# A minibinder for the molecular chaperone Tir

The binder covered a two-part surface on the molecular chaperone Tir from Prevotellaceae: a largely hydrophobic helical face and, beside it, an extended loop with exposed backbone that led into a short helix. All structures and binding outcomes described here were predicted by computation, and none was measured.

Target sequence: MDEKKRIYVIFDHSADMLTFSEIKSSCNAEGSCNYFYTIDYSDDYNNKIKANSAIKTASVVLVMVDSNSKYLGGMYDYEIDSALHQEKPIIVVNKNGNRSIDLDNCPICLRNKFALHISNSPDIINAAILVWPLYYDMHKDEEKHSMYLEDSIYKHYNL

Starting binder: GKLTKEEKEKQEKQLKELKKQLKIAKKLEDGSEEKEKQFEKIKKFLEGIKIKDVEFALKLIRELAKENGENKGTKEALKVILDFIFEDPN

Co-folded model of the target and the binder:
Amino acid sequence: MDEKKRIYVIFDHSADMLTFSEIKSSCNAEGSCNYFYTIDYSDDYNNKIKANSAIKTASVVLVMVDSNSKYLGGMYDYEIDSALHQEKPIIVVNKNGNRSIDLDNCPICLRNKFALHISNSPDIINAAILVWPLYYDMHKDEEKHSMYLEDSIYKHYNL
Amino acid sequence: GKLTKEEKEKQEKQLKELKKQLKIAKKLEDGSEEKEKQFEKIKKFLEGIKIKDVEFALKLIRELAKENGENKGTKEALKVILDFIFEDPN
Repeated sequence: MDEKKRIYVIFDHSADMLTFSEIKSSCNAEGSCNYFYTIDYSDDYNNKIKANSAIKTASVVLVMVDSNSKYLGGMYDYEIDSALHQEKPIIVVNKNGNRSIDLDNCPICLRNKFALHISNSPDIINAAILVWPLYYDMHKDEEKHSMYLEDSIYKHYNL
Repeated sequence: GKLTKEEKEKQEKQLKELKKQLKIAKKLEDGSEEKEKQFEKIKKFLEGIKIKDVEFALKLIRELAKENGENKGTKEALKVILDFIFEDPN
């Protein structure tokens, strides 16, 4: 029996919980994804251990970026660093709709890393979850940085 | 820039053939010479396909991803298709 993909989501709980809920409901078209996050976000040792363990089980990590993301620190930055150290495929979802790296808002720890940057469209997120882990696994030992989807992918979805 | 009826029919035949060849591979014993040769056949089949549109590329990727992506032949076949999907920045 095939297990659902486990998708760990890193986001600003105070500002972006509605956006997370929208992604969870809209980006599960074939019922094949399980979206999860660490509920208690206080900056303490037990929450960091829980986050590290949860990220270890993820097939892919989504990082949601908005205008305050680079200022958050705390668990947000910790979880991004954890995903990077665990060598998880990372998809950066730009709330403002950018299809490439948002140099104004992207967390500093992600700016020169091998990660995929996409808009916050559900169709694009669903496509990225399918294709990015495959590409990442093939190329993670190369010196690659920020990656993007071809414009034709966006056009396919009328975007 | 839209696909012709003939092009769409060709793509459907190619997708059906891929599904058939993957089903044959799935029945073969893991680690066997026969299974390795079957995946090499699948790789050659996919190298002969010109991918011109996103819908077809995504359909091929979905079928190949069902094989867990850990078979070397499957990974190499996926590489050809995935290069169509991703843009390296410049």

At the start, the binder's third and fourth helices lay against target L130, V131, L134 and M138, while its C-terminal tail ran along the target loop from K144 to E150. Each step made substitutions in the running best and was compared with it. Substituted residues always belong to the binder, and their contact partners to the target.

## 1. K52->T and E87->L

Binder K52, in a loop, had no steady target contact. E87, in the tail, made a backbone hydrogen bond with target Y148 and lay against Y148 and E150. The pair ranked better and became the running best.

T52 made no steady contact either, while L87 kept the backbone bond and both packing partners. Removing a negative charge next to E150 probably helped, although the two substitutions were not tested separately.

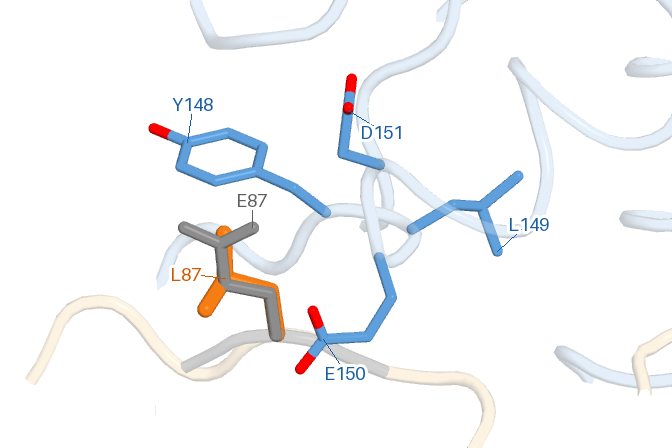
E87->L near target Y148 and E150, with the old side chain in gray, the new one in orange and target residues in blue. Throughout, dashed lines are the polar contacts of just the one model drawn; the text counts only contacts that most of the models share.

## 2. P89->E

Near the end of the tail, binder P89 rested against target S146, M147 and Y148. Glutamate here ranked far lower and was dropped.

E89 hydrogen-bonded to target S100, touched I101, S146 and Y148, and formed a backbone hydrogen bond with S146. These new contacts may reflect a tail drawn into a less favorable position.

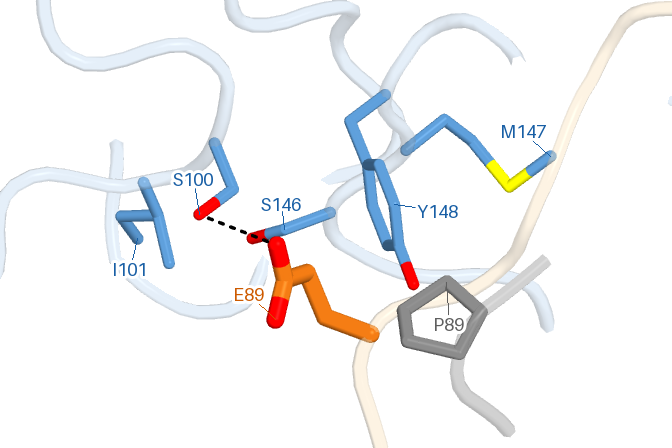
P89->E with target S100, I101 and S146 to Y148.

## 3. E55->L, R62->Q and K79->T

On the binder's third helix, E55 grazed target H156 and R62 leaned on L130. K79, on the fourth, just reached M138. Predicted binding was much weaker, and the running best stood.

L55 and T79 settled more firmly on H156 and M138, while Q62 nearly let go of L130. These modest shifts do not explain so large a loss.

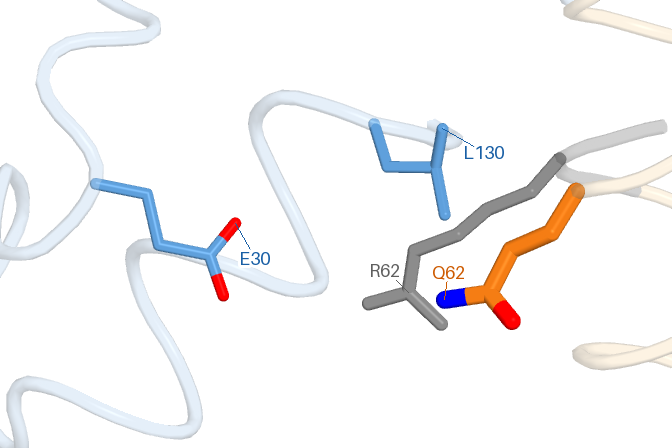
R62->Q with target E30 and L130.

## 4. P89->A

Alanine replaced the tail proline that lay along target S146, M147 and Y148. The substitution was predicted to be severely damaging, so proline stayed.

A89 still touched S146 and Y148 but left M147, and binder D88 lost its salt bridge to target K144. Like glutamate, alanine made a backbone hydrogen bond with S146. Both have the amide hydrogen that proline lacks, and the shared result suggests that a rearranged tail mattered more than side-chain charge.

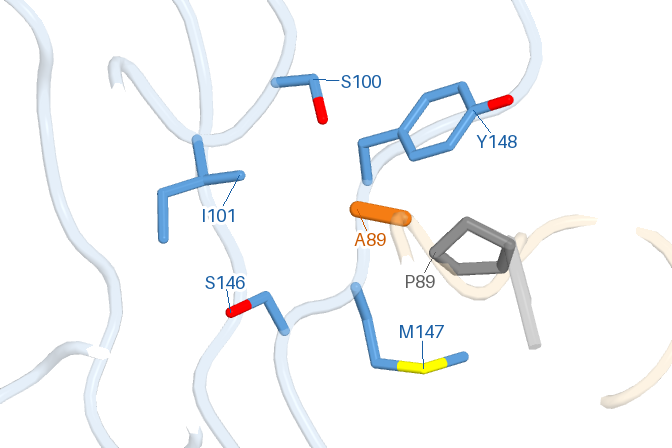
P89->A beside target S146, M147 and Y148.

## 5. K75->R and K79->E

Both lysines sat on the binder's fourth helix, K75 in a salt bridge with target D137 and K79 at the fringe of M138. The ranking hardly moved, and neither substitution was kept.

R75 preserved the bridge and reached M138, E79 only brushed M138 and H139, and binder L82 gained contact with target V131. Position 79 was probably peripheral enough to absorb a charge reversal.

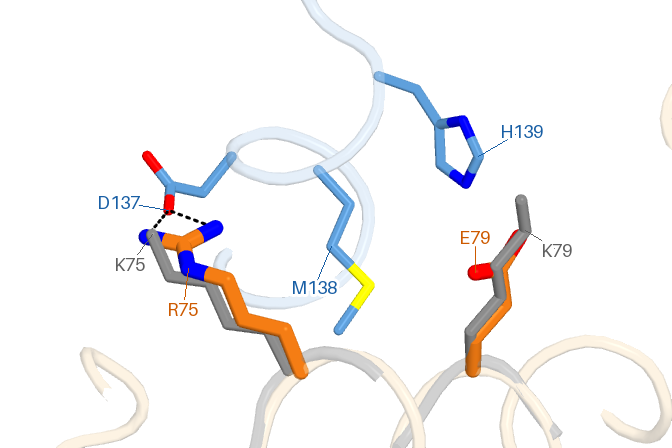
K75->R and K79->E with target D137, M138 and H139.

## 6. L58->Y

From the third helix, binder L58 made only glancing contact with target L130, V131 and Y157. Tyrosine ranked higher and was carried forward.

Y58 packed against L130, and the surrounding contacts adjusted. Binder G1 gained a backbone hydrogen bond with target H156, D53 met H156 and T52 met S152, while V54 left H156 and I61 left L130 and V131. The larger ring plausibly spanned a gap that leucine could barely cross, though the adjustments may also have contributed.

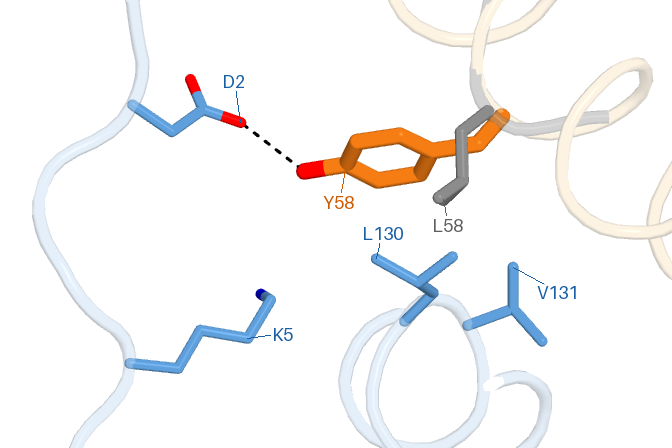
L58->Y, with the old binder laid onto the new pose, near target D2, K5, L130 and V131.

## 7. A65->I, L78->I and L82->F

Binder A65, on the third helix, had no steady partner. On the fourth, L78 touched target M138, and L82 lay against L134, Y135 and M138. Together the substitutions were predicted to be advantageous, giving a new running best.

I65 stayed clear of the target, I78 kept M138, and F82 added H139 to the leucine's contacts. Binder Y58 gained target V131, while T52 lost its packing on S152 and K79 on M138. Broader coverage of the helical face by phenylalanine is a reasonable explanation, but its share was not isolated.

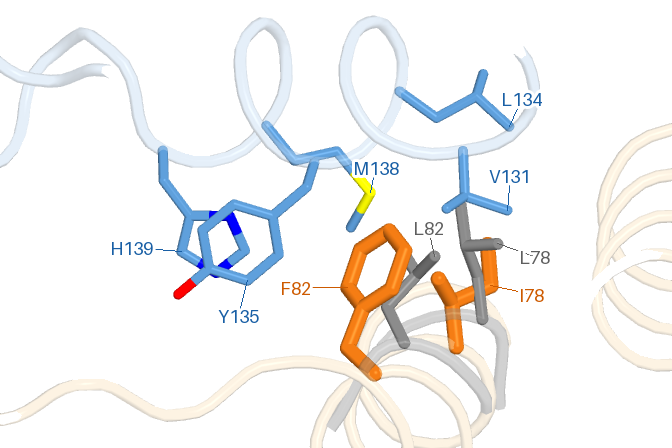
L82->F and L78->I against target L134, Y135, M138 and H139.

## 8. T52->S

Binder T52 skimmed target S152, I153 and H156 from its loop. Serine ranked about the same, and threonine remained.

S52 sat more closely against S152. The threonine methyl group apparently contributed little at this edge of the interface.

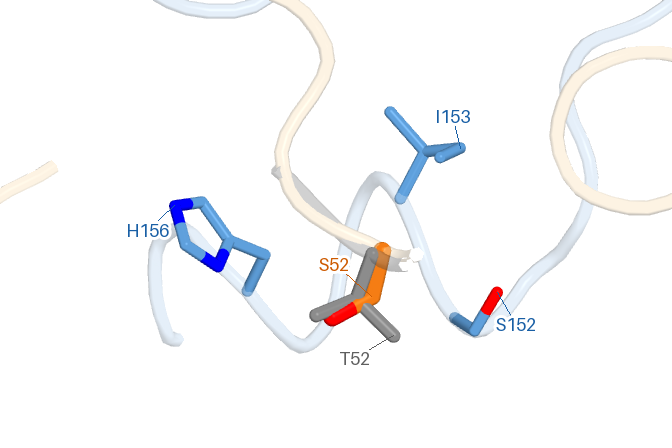
T52->S near target S152, I153 and H156.

## 9. Y58->L and F86->L

Binder Y58 covered target L130, V131 and L134. F86, at the start of the tail, sat in a pocket formed by target L116, V131, W132, Y135 and L149. The double substitution ranked far worse and was discarded.

L58 held only L130, and L86 only W132 and Y135. Binder V54 moved from target A127 and V131 to H156, which D53 lost. Thinner hydrophobic packing was the likely cost, though it could not be divided between the two sites.

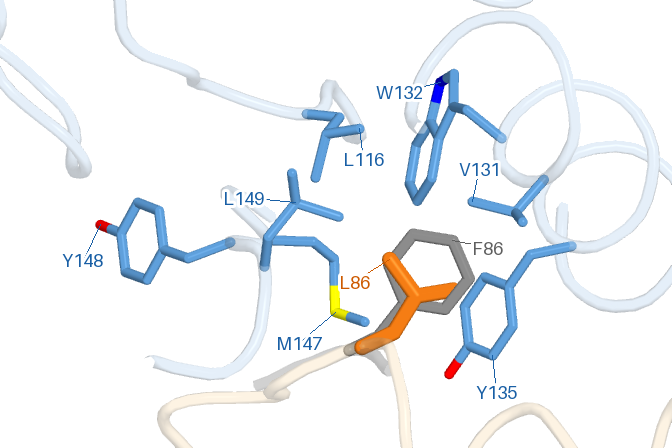
F86->L among target L116, V131, W132, Y135 and L149.

## 10. Y58->L, F82->Y and P89->Y

Binder Y58 and F82 together spanned the target helix from L130 to H139, and P89 now rested on Y148 alone. Predicted binding fell sharply, leaving the running best unchanged.

L58 again reached only L130. Y82 hydrogen-bonded to the backbone of target V131 but lost L134 and H139. Y89 spread onto S100, I101 and L103 and made the backbone bond with S146, while binder D88 lost target K144 and I85 lost I153. Any of the three substitutions could have contributed to the decline.

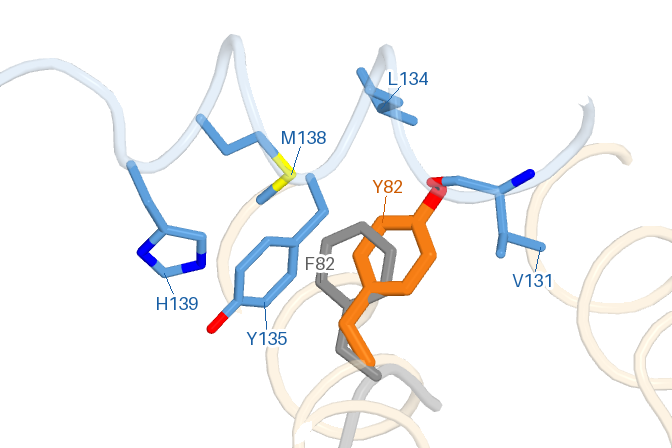
F82->Y with target V131, L134, Y135, M138 and H139.

## 11. D83->N

Binder D83, on the fourth helix, came only just within reach of target E150. Asparagine was predicted to be tolerated but was not adopted.

N83 remained equally marginal, and binder Y58 picked up a hydrogen bond to target D2. The aspartate was probably too loosely associated with E150 for its charge to matter.

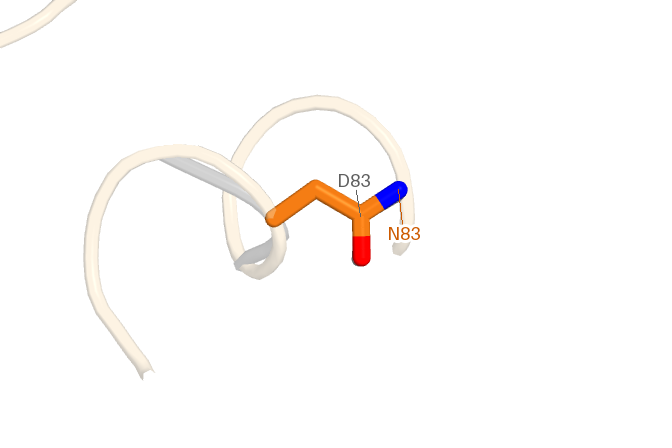
D83->N on the binder, with no target residue close enough to be drawn.

## 12. T52->N, L87->K and P89->D

Binder T52 lay lightly against the target's short helix. L87 touched target Y148 and E150 and shared a backbone bond with Y148, on which P89 also rested. This variant ranked about level with the running best and did not replace it.

N52 contacted S152. K87 kept the leucine's contacts and added L149 and a salt bridge with D151. D89 hydrogen-bonded to Y148, although binder D88 lost target K144. Proline was therefore replaceable in this combination. The lysine may have compensated, or aspartate may have disturbed the tail less, since it did not form the S146 backbone bond seen with the earlier replacements.

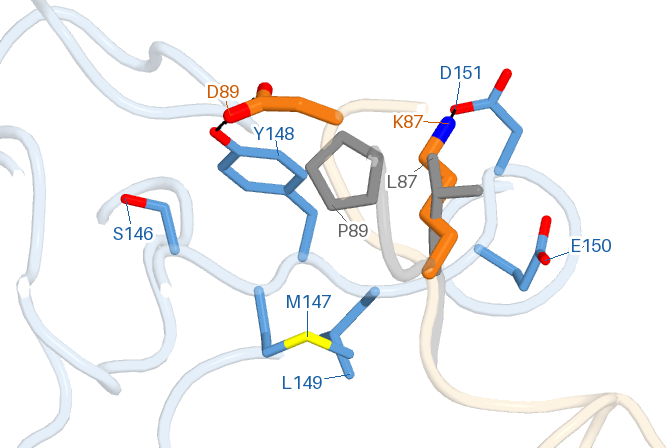
L87->K and P89->D along target S146 to D151.

## 13. Y58->L and F82->L

These substitutions restored the starting leucines where binder Y58 covered target L130, V131 and L134, and F82 covered L134, Y135, M138 and H139. The result ranked much lower, and both rings stayed.

L58 retained only L130, and L82 traded H139 for V131. Binder V54 lost target A127 and V131, and D53 lost H156. In line with step 6, the tyrosine seemed to help seat the third helix, while the phenylalanine's separate contribution remained uncertain.

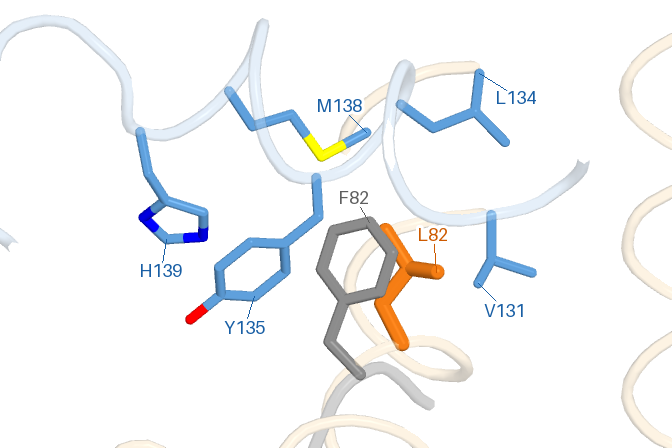
F82->L facing target V131, L134, Y135, M138 and H139.

## 14. R62->K and L87->R

By now binder R62 formed a salt bridge with target D2, while L87 still lay on Y148 and E150. Predicted binding was essentially unchanged, and the pair was set aside.

K62 scarcely reached D2, whereas R87 kept both the packing and the backbone bond to Y148. With leucine, lysine and arginine all accommodated, position 87 seemed to need mainly its backbone pairing and an aliphatic stretch of side chain without negative charge.

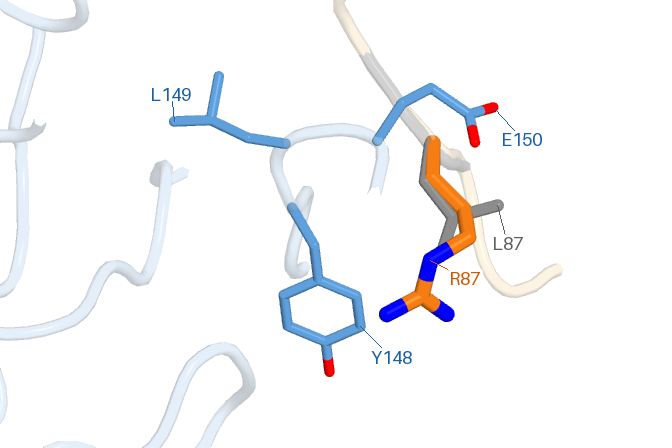
L87->R beside target Y148, L149 and E150.

## 15. R62->I

This substitution removed the charge that binder R62 offered to target D2. It made no real difference to the ranking, and arginine was retained.

I62 had no steady target contact, while binder T52 gained packing and a hydrogen bond with target H156. The salt bridge appeared dispensable, as solvent-exposed ion pairs often are.

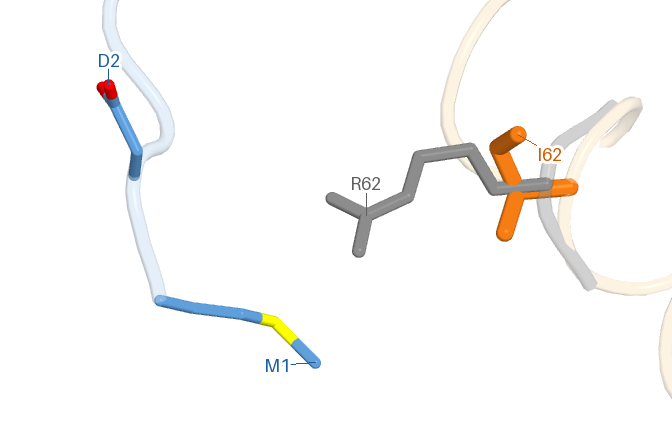
R62->I near target M1 and D2.

## 16. F86->I

Binder F86 occupied the pocket lined by target L116, V131, W132, Y135 and L149. Isoleucine was predicted to be tolerated, without displacing the running best.

I86 touched W132, Y135 and M147. Binder P89 also reached target M147, and F82 lost H139. A branched hydrophobic residue could apparently stand in for the ring, which suggests that Y58->L accounted for much of the loss in step 9, although leucine and isoleucine need not behave alike.

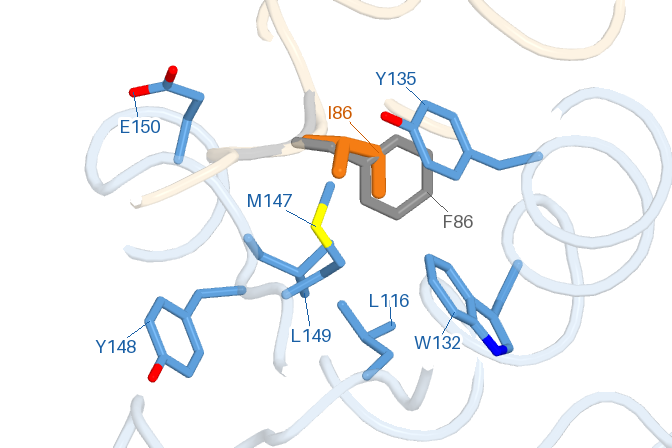
F86->I with target L116, W132, Y135, M147 and L149.

## 17. D53->Y, Y58->L and F86->N

Binder D53 leaned on target H156 from a loop, Y58 covered L130, V131 and L134, and F86 filled the pocket beside W132. The combination was predicted to be highly damaging and was not kept.

The binder shifted on the target. Y53 had no steady contact, L58 held only L130, and N86 left the pocket to hydrogen-bond with E150. Binder V54 and I78 lost hydrophobic contacts, while E70 gained a salt bridge with target K5. The new polar contacts probably could not make up for the lost packing, but no single substitution can be blamed.

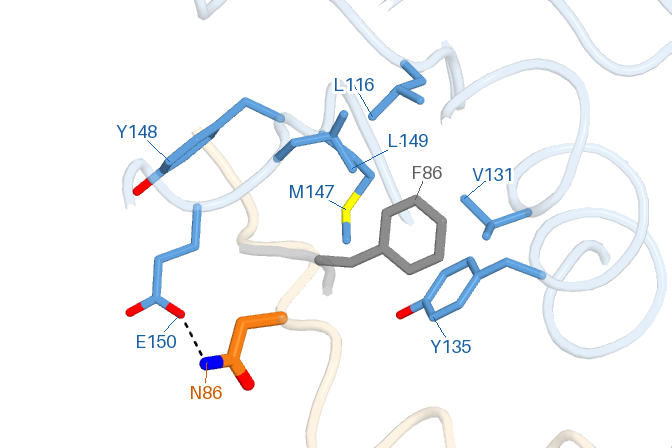
F86->N near target V131, Y135, L149 and E150.

## The best design and what the target favors

The best design overall came from step 7 and ranked far better than the start, with a confidently predicted interface. It carried K52->T, L58->Y, A65->I, L78->I, L82->F and E87->L.

Final binder: GKLTKEEKEKQEKQLKELKKQLKIAKKLEDGSEEKEKQFEKIKKFLEGIKITDVEFAYKLIRELIKENGENKGTKEAIKVIFDFIFLDPN

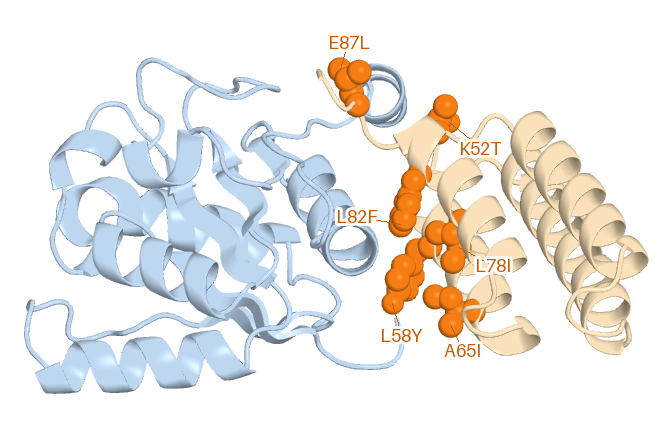
The final complex, with the target in pale blue, the binder in pale orange and side chains that differ from the start as orange spheres.

The predictions favored broad hydrophobic coverage of the target's helical face. The clearest preference was for tyrosine over leucine at binder position 58, across target L130, V131 and L134. It helped on its own, and every combination that reversed it ranked far worse. Binder V54, I78, F82 and I85 completed the patch, with phenylalanine at 82 supported only in combination. Position 86 suited a bulky nonpolar side chain, phenylalanine or isoleucine, against target W132 and Y135.

Along the target loop, the favored designs paired the backbones of binder residues 85 and 87 with target E150 and Y148. Leucine or a long basic residue suited position 87, and proline was the safest choice at 89. Binder positions 52, 62 and 83 were more forgiving.

The predictions argued against glutamate or alanine at 89 and, less directly, against an acidic residue at 87 or a polar one at 86. They gave no support to trading hydrophobic packing for extra hydrogen bonds or salt bridges.